Biochemist: The target is the bromodomain of BET-1 from Caenorhabditis elegans.

Target sequence: RHTNKLDYIMTTVLKEAGKHKHVWPFQKPVDAVALCIPLYHERVARPMDLKTIENRLKSTYYTCAQECIDDIETVFQNCYTFNGKEDDVTIMAQNVHEVIKKSLEQA

Starting nanobody sequence: QLQLVESGGGLVQAGGSMRLSCAASGTTRGHVMGWHRQAPGKQRELVAKIVGGITDYDDSVKGRFTISRDNTKNTVYLQMNSLKVEDTAVYYCAALPLREPRWDYWGQGTQVTVSS

In silico complex, binder last:
């Protein structure tokens, strides 16, 4: 389904976030083997990334904007769950997460 | 102020391998570490970057180059395999602080020349 808010998320929120210097760790699924983090899938029940969300938007997967917003939140909450509070990737996640929150509030 | 010194460049035949090193004057934590290159007549381009073990590569070097980091030595490496003439460039180590993204730290560069 397409809605004005889902279109805004795709064309503005995620597009602007994609320009952020720190977004790149979140633009593809976590590869637990390549990163040598074998416990990742035991600790993170629902992996999510911004590319998967973009694909879902393009294929009209979402029935409302809140479903997409929940997926976006999951990207960052997974990072916070798996990593330490002061880890570099956690800092990067916080920066990108804040940009996305501000973009969503401007809608 | 983080100081970066590259080493390991030189002349290599196409198909060969070379390893670049970047020694940092202090911790590389709190920074995205990267390798950039500038070929004659081209703009400087990002080749590879690393943060917390997570890596990303320019499409032109995927599968041939590997970036890595040794936090105990404050050193970042670029292993370059299957080198091509097109890889000829000055290679620069760079650090991008996570909290101050306007400030980049750059090394002086090391020349890599790939001969056919």
């Amino acid at each position: 389904r397409h809605t004005n808010k889902l279109d805004y998320i795709m064309t503005t929120v995620l597009k602007e976030a994609g320009k952020h210097k720190h977004v790149w760790p979140f633009q593809k699924p976590v590869d637990a083997v390549a990163l040598c983090i074998p416990l990742y899938h035991e600790r993170v029940a629902r992996p999510m990334d911004l590319k998967t969300i973009e694909n879902r938007l393009k294929s009209t997967y979402y029935t409302c904007a809140q479903e997409c917003i929940d997926d976006i939140e999951t990207v960052f909450q997974n990072c916070y769950t798996f990593n330490g509070k002061e880890d570099d990737v956690t800092i990067m996640a916080q920066n990108v997460h804040e940009v996305i929150k501000k973009s969503l509030e401007q809608a | 102020q983080l100081q970066l010194v590259e080493s390991g460049g030189g002349l290599v035949q196409a198909g060969g391998s070379m390893r670049l090193s970047c020694a940092a004057s202090g911790t590389t934590r709190g920074h995205v570490m990267g390798w950039h290159r500038q070929a004659p007549g081209k703009q400087r381009e990002l080749v590879a970057k690393i943060v917390g073990g997570i890596t990303d590569y320019d499409d032109s070097v995927k599968g041939r180059f590997t970036i890595s980091r040794d936090n105990t030595k404050n050193t970042v490496y670029l292993q370059m395999n299957s080198l091509k003439v097109e890889d000829t460039a000055v290679y620069y180590c760079a650090a991008l602080p996570l909290r101050e993204p306007r400030w980049d730290y750059w090394g002086q560069g090391t020349q890599v020349t790939v001969s056919s």

Structural biologist: Every structure and outcome we discuss comes from computation rather than measurement.

Biochemist: What does Asp56→Glu, in the binder's CDR2, do?

Structural biologist: It is computed to be about neutral. Numbering sequentially along each chain, binder Asp56 rests against target Trp24. The longer glutamate keeps that contact and forms a salt bridge with target Lys28, but the pairing brings no evident gain. The starting design remains the template, the best design so far, on which each mutant is built and judged.

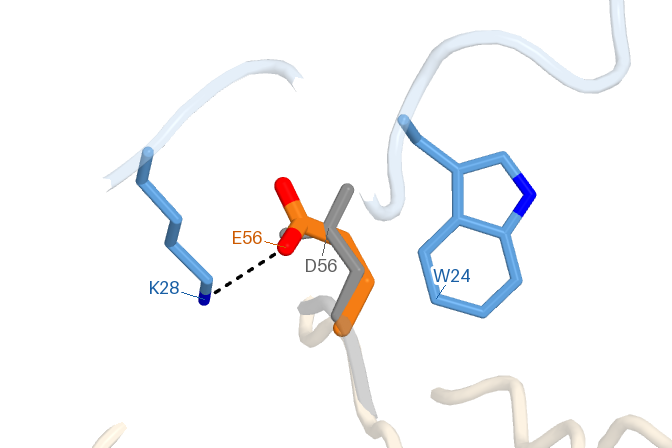
Asp56→Glu, with the old side chain in gray, the new one in orange, and target Trp24 and Lys28 in blue. Here and below, any dashes link polar atoms that lie close in one sampled model; the discussion ignores those that don't recur across predictions.

Biochemist: How about Lys49→Leu with Thr55→Met, both in CDR2?

Structural biologist: That mutant is a far poorer predicted binder. In the template, Lys49 lies against target Trp24, while Thr55 only grazes target Trp24 and Lys28. The mutant cannot be placed reliably. Lysine can offer an aromatic ring both a hydrocarbon stem and a positive charge, so leucine may be a poor substitute, though methionine could also be responsible.

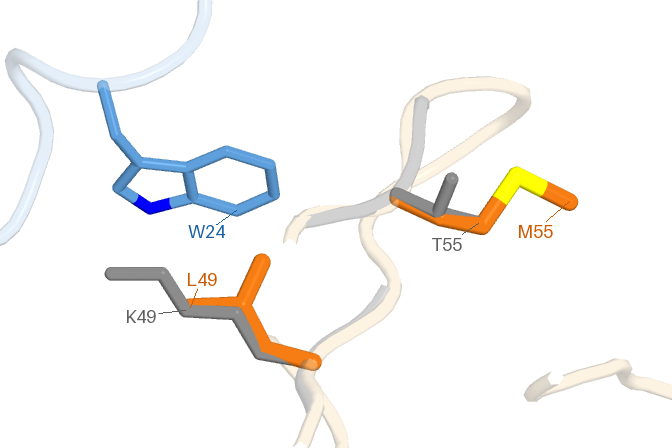
Lys49→Leu and Thr55→Met, laid onto the template's pose beside target Trp24.

Biochemist: And Val51→Trp in CDR2 with Leu98→Arg in CDR3?

Structural biologist: Together they are computed to be strongly unfavorable. Binder Val51 touches target Trp24, Asp88 and Met92, and binder Leu98 meets target His22, Asp88, Ile91 and Met92. No dependable complex emerges afterward. A bulky ring and a long, charged side chain may both be hard to fit against this largely nonpolar patch.

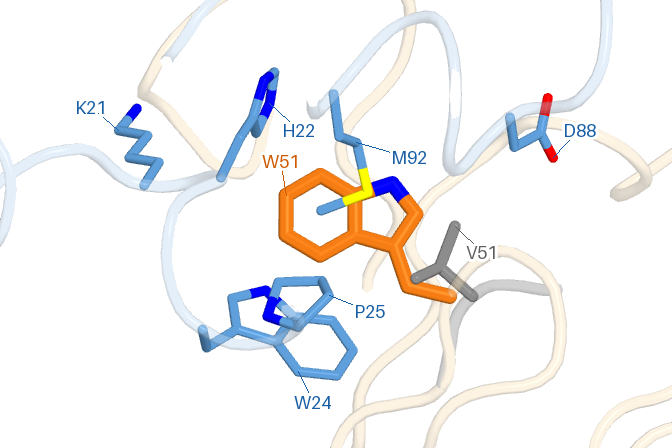
Val51→Trp on the template's pose, among target Lys21, His22, Trp24, Pro25, Asp88 and Met92.

Biochemist: What happens in CDR1 with Gly30→Ala and Val32→Ser?

Structural biologist: The mutant is less likely to bind, by the model. Binder Gly30 makes a backbone hydrogen bond to target Asp88, and binder Val32 leans on target Met92. The new contacts are uncertain. Alanine might restrict the backbone, or serine might be too small and polar beside methionine.

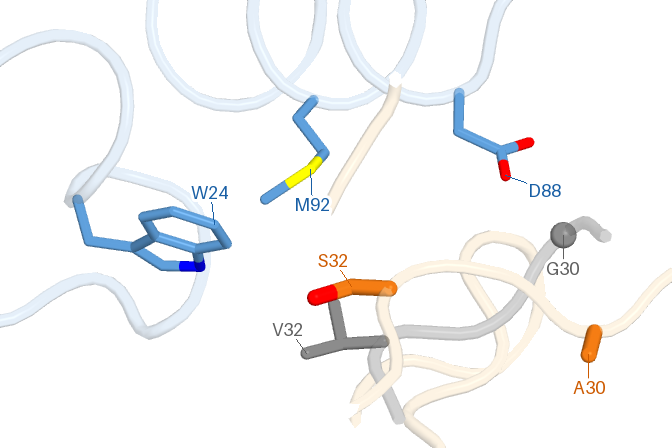
Gly30→Ala and Val32→Ser near target Trp24, Asp88 and Met92.

Biochemist: Suppose we combine Val51→His and Asp56→Tyr.

Structural biologist: That gives a much poorer predicted binder. Both original binder residues touch target Trp24, and with rings in their places the model finds no convincing arrangement. Crowding around the tryptophan is plausible, as is a cost for burying polar histidine, but the effects cannot be separated.

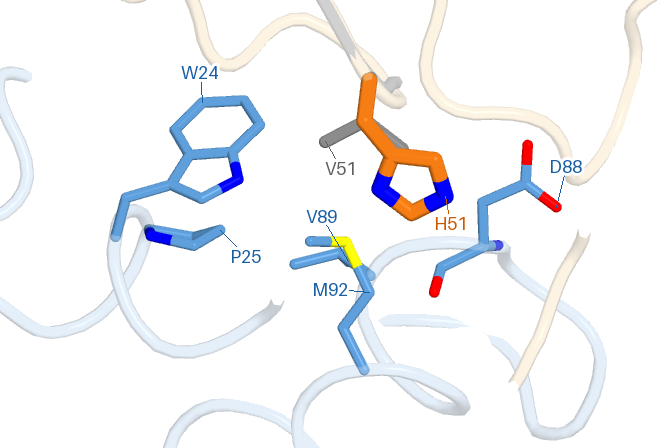
Val51→His on the template's pose, with target Trp24, Pro25, Asp88, Val89 and Met92.

Biochemist: What about Gly30→Gln with Leu98→Asp?

Structural biologist: The pair is computed to be unfavorable. Both binder positions contact target Asp88 in the template, and the mutant's placement is unresolved. Aspartate would bring a negative charge near that acidic residue while removing leucine's nonpolar contact with target Ile91 and Met92. Losing the flexible glycine may contribute too.

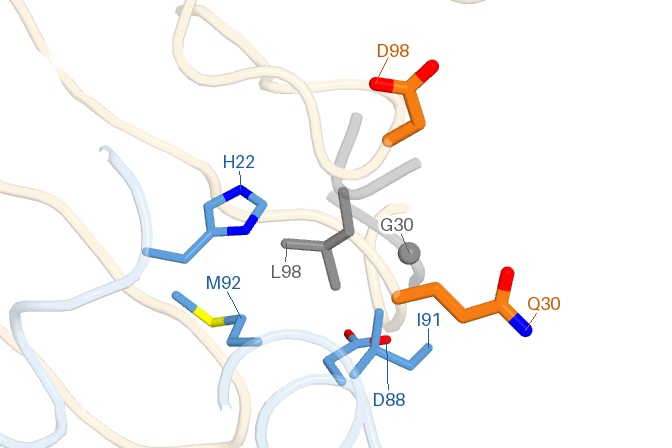
Gly30→Gln and Leu98→Asp on the template's pose, with target His22, Asp88, Ile91 and Met92.

Biochemist: How does Ile50→Phe, in CDR2, fare alone?

Structural biologist: It makes a poorer predicted binder. Binder Ile50 hardly reaches target Trp24, yet the mutant has no trustworthy pose, so direct contacts don't explain the result. The larger ring may disturb the neighboring binder residues Lys49 and Val51.

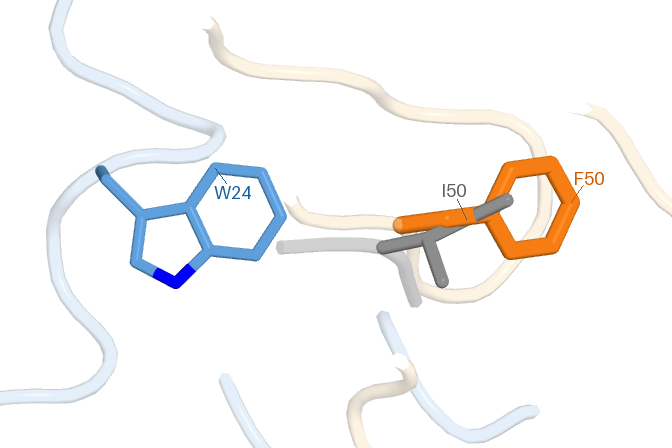
Ile50→Phe beside target Trp24.

Biochemist: Take Gly30→Lys together with Arg99→Phe in CDR3.

Structural biologist: By the model, this mutant is far less likely to bind. The template's Gly30 bonds to target Asp88 and its Arg99 lies along target Ile91, but neither replacement can be located with confidence. Every mutant replacing Gly30 so far fares worse, which suggests glycine suits that spot, although each carries another change.

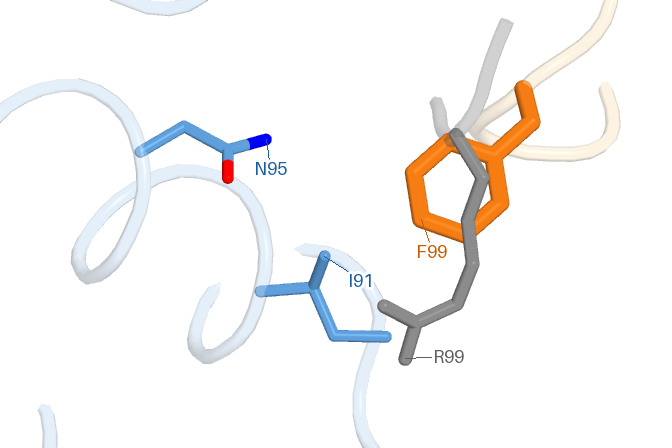
Arg99→Phe near target Ile91 and Asn95.

Biochemist: And Lys49→Thr with Gly53→Ala, in CDR2?

Structural biologist: They are computed to be very unfavorable. Binder Lys49 sits against target Trp24, whereas binder Gly53 just brushes target Leu35. The model settles on no clear complex for the mutant. Threonine, like leucine earlier, lacks lysine's reach and charge, which may matter, but alanine could also strain the loop.

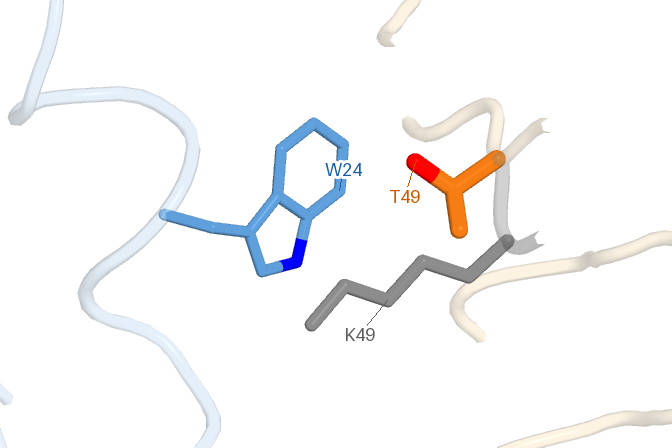
Lys49→Thr beside target Trp24.

Biochemist: What comes of Val51→Leu with Leu98→Ile?

Structural biologist: The mutant is about as likely to bind as the template, by the model. Binder Leu51 keeps valine's partners and adds target Val89, while binder Ile98 keeps leucine's and adds a backbone hydrogen bond to target His22. Elsewhere, binder Val32 meets target Trp24, and binder Thr55 forms a backbone hydrogen bond to target Lys28. Staying aliphatic seems to preserve the fit here, but the extra contacts bring no clear benefit, so the starting design stays the template.

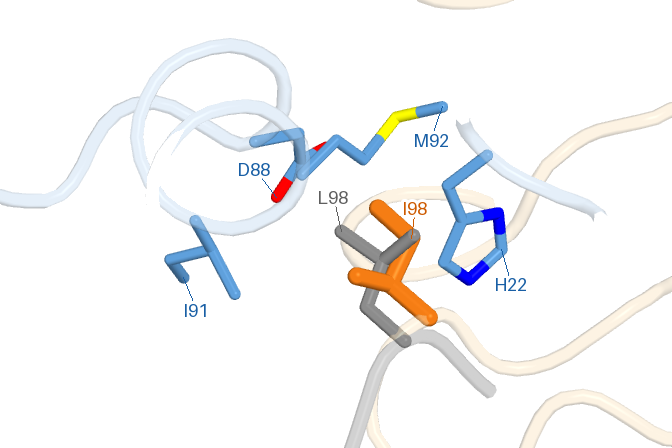
Leu98→Ile among target His22, Asp88, Ile91 and Met92.

Biochemist: How about Gly52→Asn in CDR2 with Arg99→Asp?

Structural biologist: This is a better predicted binder, and it becomes the template. Binder Gly52 has no consistent partner, but asparagine hydrogen-bonds to the backbone of target Asp88 and Val89 and nestles against that valine. Binder Asp99 gives up arginine's contact with target Ile91. Binder Val32 and Thr55 gain the same contacts as in the previous mutant, while binder Pro101 loses its backbone hydrogen bond to target Lys21. An amide anchoring the target's loop is an attractive explanation, though neither change is tested alone.

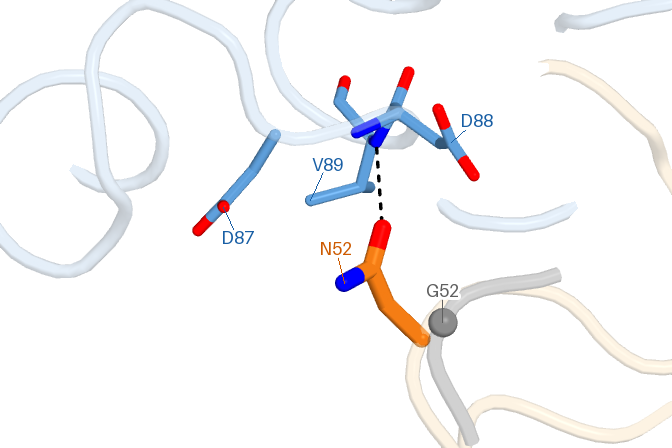
Gly52→Asn beside target Asp87, Asp88 and Val89.

Biochemist: What does Pro101→Asp do in CDR3?

Structural biologist: It is computed to be favorable. Binder Pro101 now only skims target Lys21, whereas aspartate forms a salt bridge with it. Giving that positive side chain a negative partner probably accounts for the gain, although removing proline may also relax the loop. Asp101 joins Asn52 and Asp99 in the template.

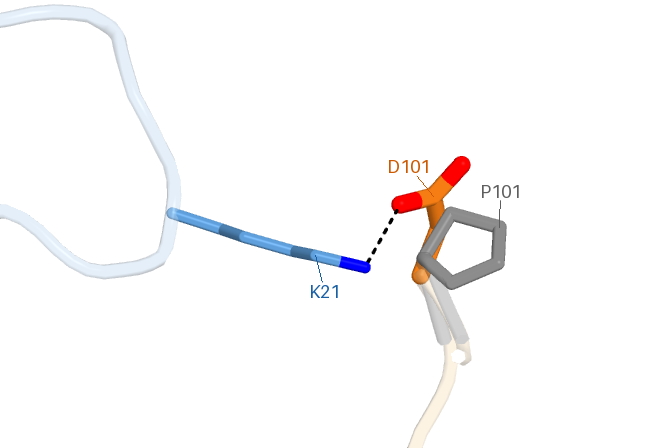
Pro101→Asp beside target Lys21.

Biochemist: And Val32→Met with Asp99→Trp?

Structural biologist: The result is a far poorer predicted binder. In this template, Val32 touches target Trp24 and Asp99 has only a glancing contact with target Lys21. The mutant's binding geometry is uncertain. Both replacements are larger, so either might keep the surfaces from closing together.

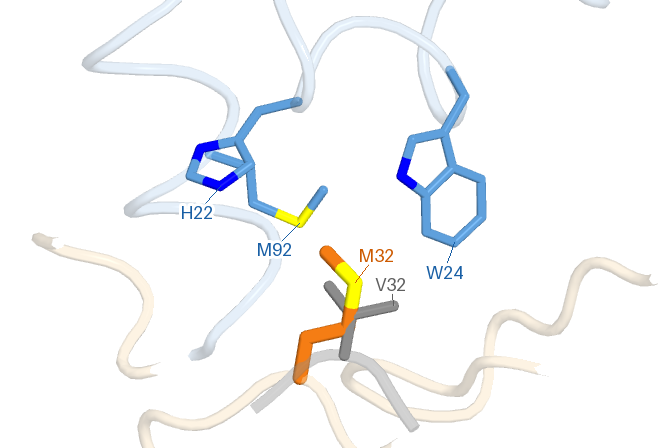
Val32→Met near target His22, Trp24 and Met92.

Biochemist: What about Ile50→Asp with Asp56→Leu?

Structural biologist: That mutant is much less likely to bind, by the model. Binder Asp56 flanks target Trp24, which binder Ile50 scarcely touches, and no reliable pose remains after the changes. A charge in place of isoleucine might unsettle the binder's own packing, and leucine removes an acidic group near target Lys28.

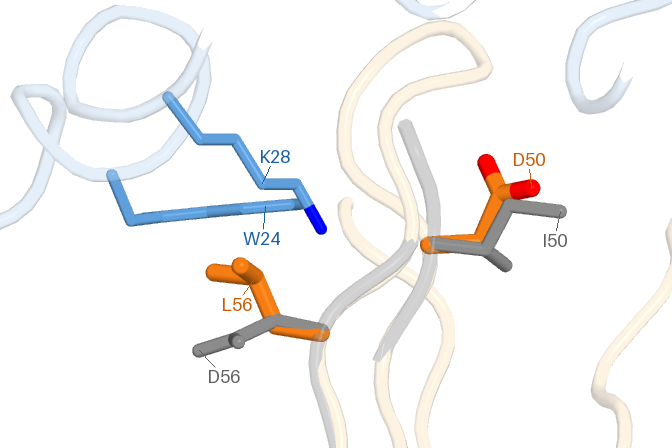
Ile50→Asp and Asp56→Leu on the template's pose, with target Trp24 and Lys28.

Biochemist: How does Val32→Tyr do by itself?

Structural biologist: It is computed to be strongly unfavorable. The binder's compact valine fits against target Trp24, but with tyrosine the model cannot seat the binder convincingly. The space probably suits a small nonpolar group, which also agrees with the paired mutants carrying serine or methionine there.

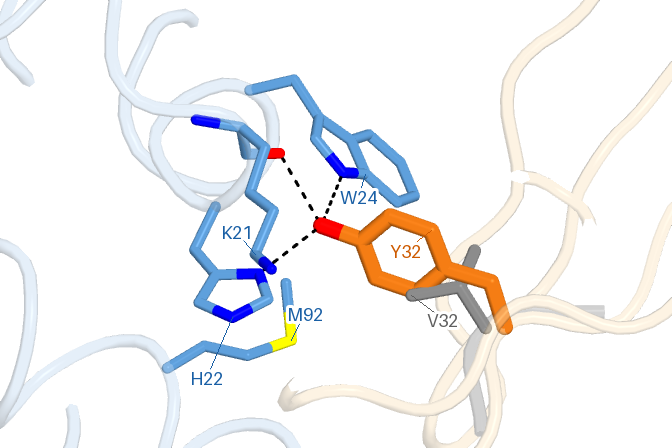
Val32→Tyr among target Lys21, His22, Trp24 and Met92.

Biochemist: And Ile54→Tyr, in CDR2?

Structural biologist: The mutant is more likely to bind, by the model, and becomes the template. Binder Ile54 contacts target Pro25, Leu35 and Val89. Tyrosine lets go of the leucine, keeps the proline and valine, and hydrogen-bonds to target Asn83. Its ring seems to suit the nonpolar surroundings while carrying a hydroxyl out to a polar partner.

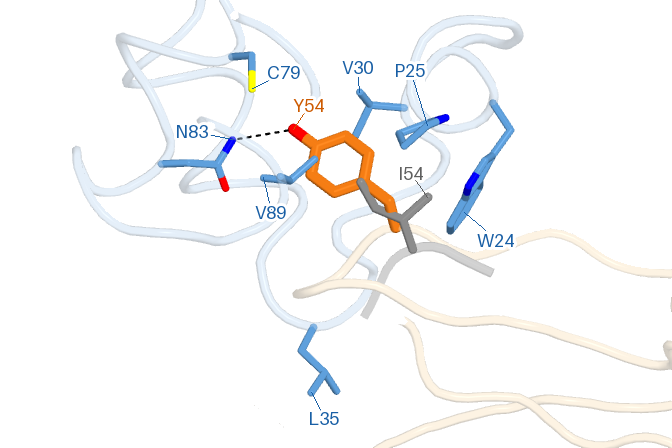
Ile54→Tyr among target Trp24, Pro25, Val30, Leu35, Cys79, Asn83 and Val89.

Biochemist: What does Val51→Leu do alone on this template?

Structural biologist: It gives a much poorer predicted binder. Leucine touches the same target residues as valine, namely Trp24, Asp88, Val89 and Met92. However, binder Asn52 loses its hydrogen bond to the backbone of target Asp88, and binder Tyr54 loses its bond to target Asn83. The extra bulk may shift CDR2. That could explain why leucine is tolerated in the earlier mutant, which has neither bond to lose, though that mutant also carries Leu98→Ile.

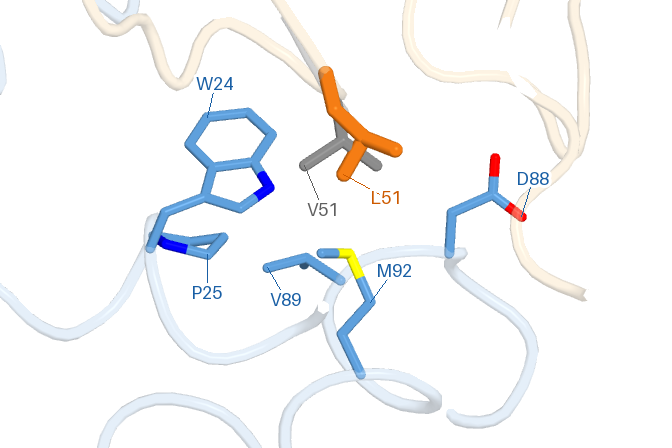
Val51→Leu among target Trp24, Pro25, Asp88, Val89 and Met92.

Biochemist: How about Tyr54→Gln?

Structural biologist: The change is computed to be highly unfavorable. Glutamine keeps the contact with target Pro25 but loses target Val89 and the hydrogen bond to target Asn83. A new contact between binder Leu98 and target Ile91 does not make up for that. Polarity alone appears insufficient: isoleucine offers nonpolar surface, glutamine offers a polar tip, and tyrosine supplies both with greater reach.

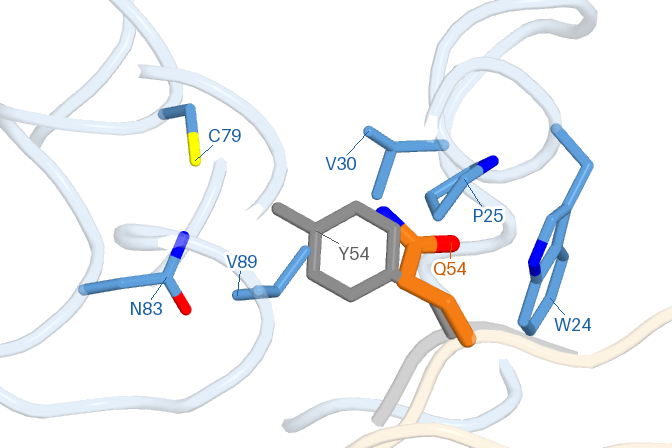
Tyr54→Gln among target Trp24, Pro25, Val30, Cys79, Asn83 and Val89.

Biochemist: Which design comes out best overall?

Structural biologist: The template carrying Gly52→Asn, Ile54→Tyr, Arg99→Asp and Pro101→Asp. It is a far better predicted binder than the start, and its interface is modelled with confidence.

Final sequence: QLQLVESGGGLVQAGGSMRLSCAASGTTRGHVMGWHRQAPGKQRELVAKIVNGYTDYDDSVKGRFTISRDNTKNTVYLQMNSLKVEDTAVYYCAALPLDEDRWDYWGQGTQVTVSS

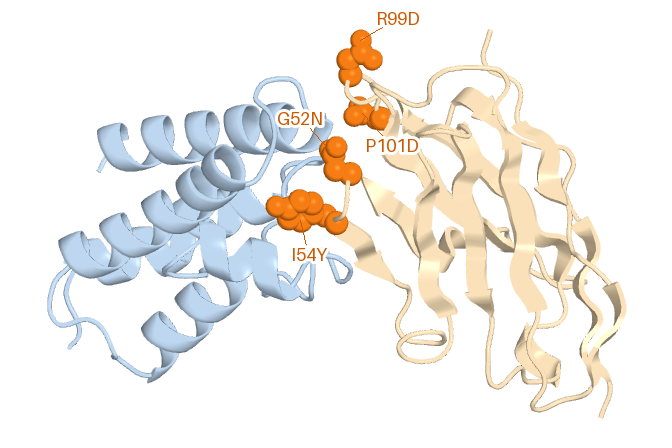
The whole final complex, with the target in pale blue, the binder in pale orange, and side chains that differ from the start as orange spheres.

Biochemist: So what does this target want from a binder?

Structural biologist: The predictions favor a close fit around target Trp24, supplied by binder Val32, Lys49, Val51 and Asp56, with glutamate tolerated at position 56. Binder Val51 and Leu98 also lay aliphatic side chains against target Asp88 and Met92. Beside that core, they favor well-placed hydrogen bonds, from binder Tyr54 to target Asn83 and from binder Asn52 to the backbone of target Asp88 and Val89, although Asn52 is only introduced together with Asp99.

Acidic side chains suit the target's lysines: in the final model, binder Asp101 pairs with target Lys21, and binder Asp56 with target Lys28. Binder Gly30, Thr55, Leu98 and Glu100 add backbone hydrogen bonds to target Asp88, Lys28, His22 and Lys21, respectively.

In the binder, single changes argue against tyrosine at 32, phenylalanine at 50, glutamine at 54, and even leucine at 51 once the neighboring hydrogen bonds are present. Paired changes suggest, less firmly, keeping Gly30 and Lys49 and avoiding rings at 51 or charges at 98. Overall, the predictions favor keeping the central valines compact and adding polar groups where they can reach a specific partner.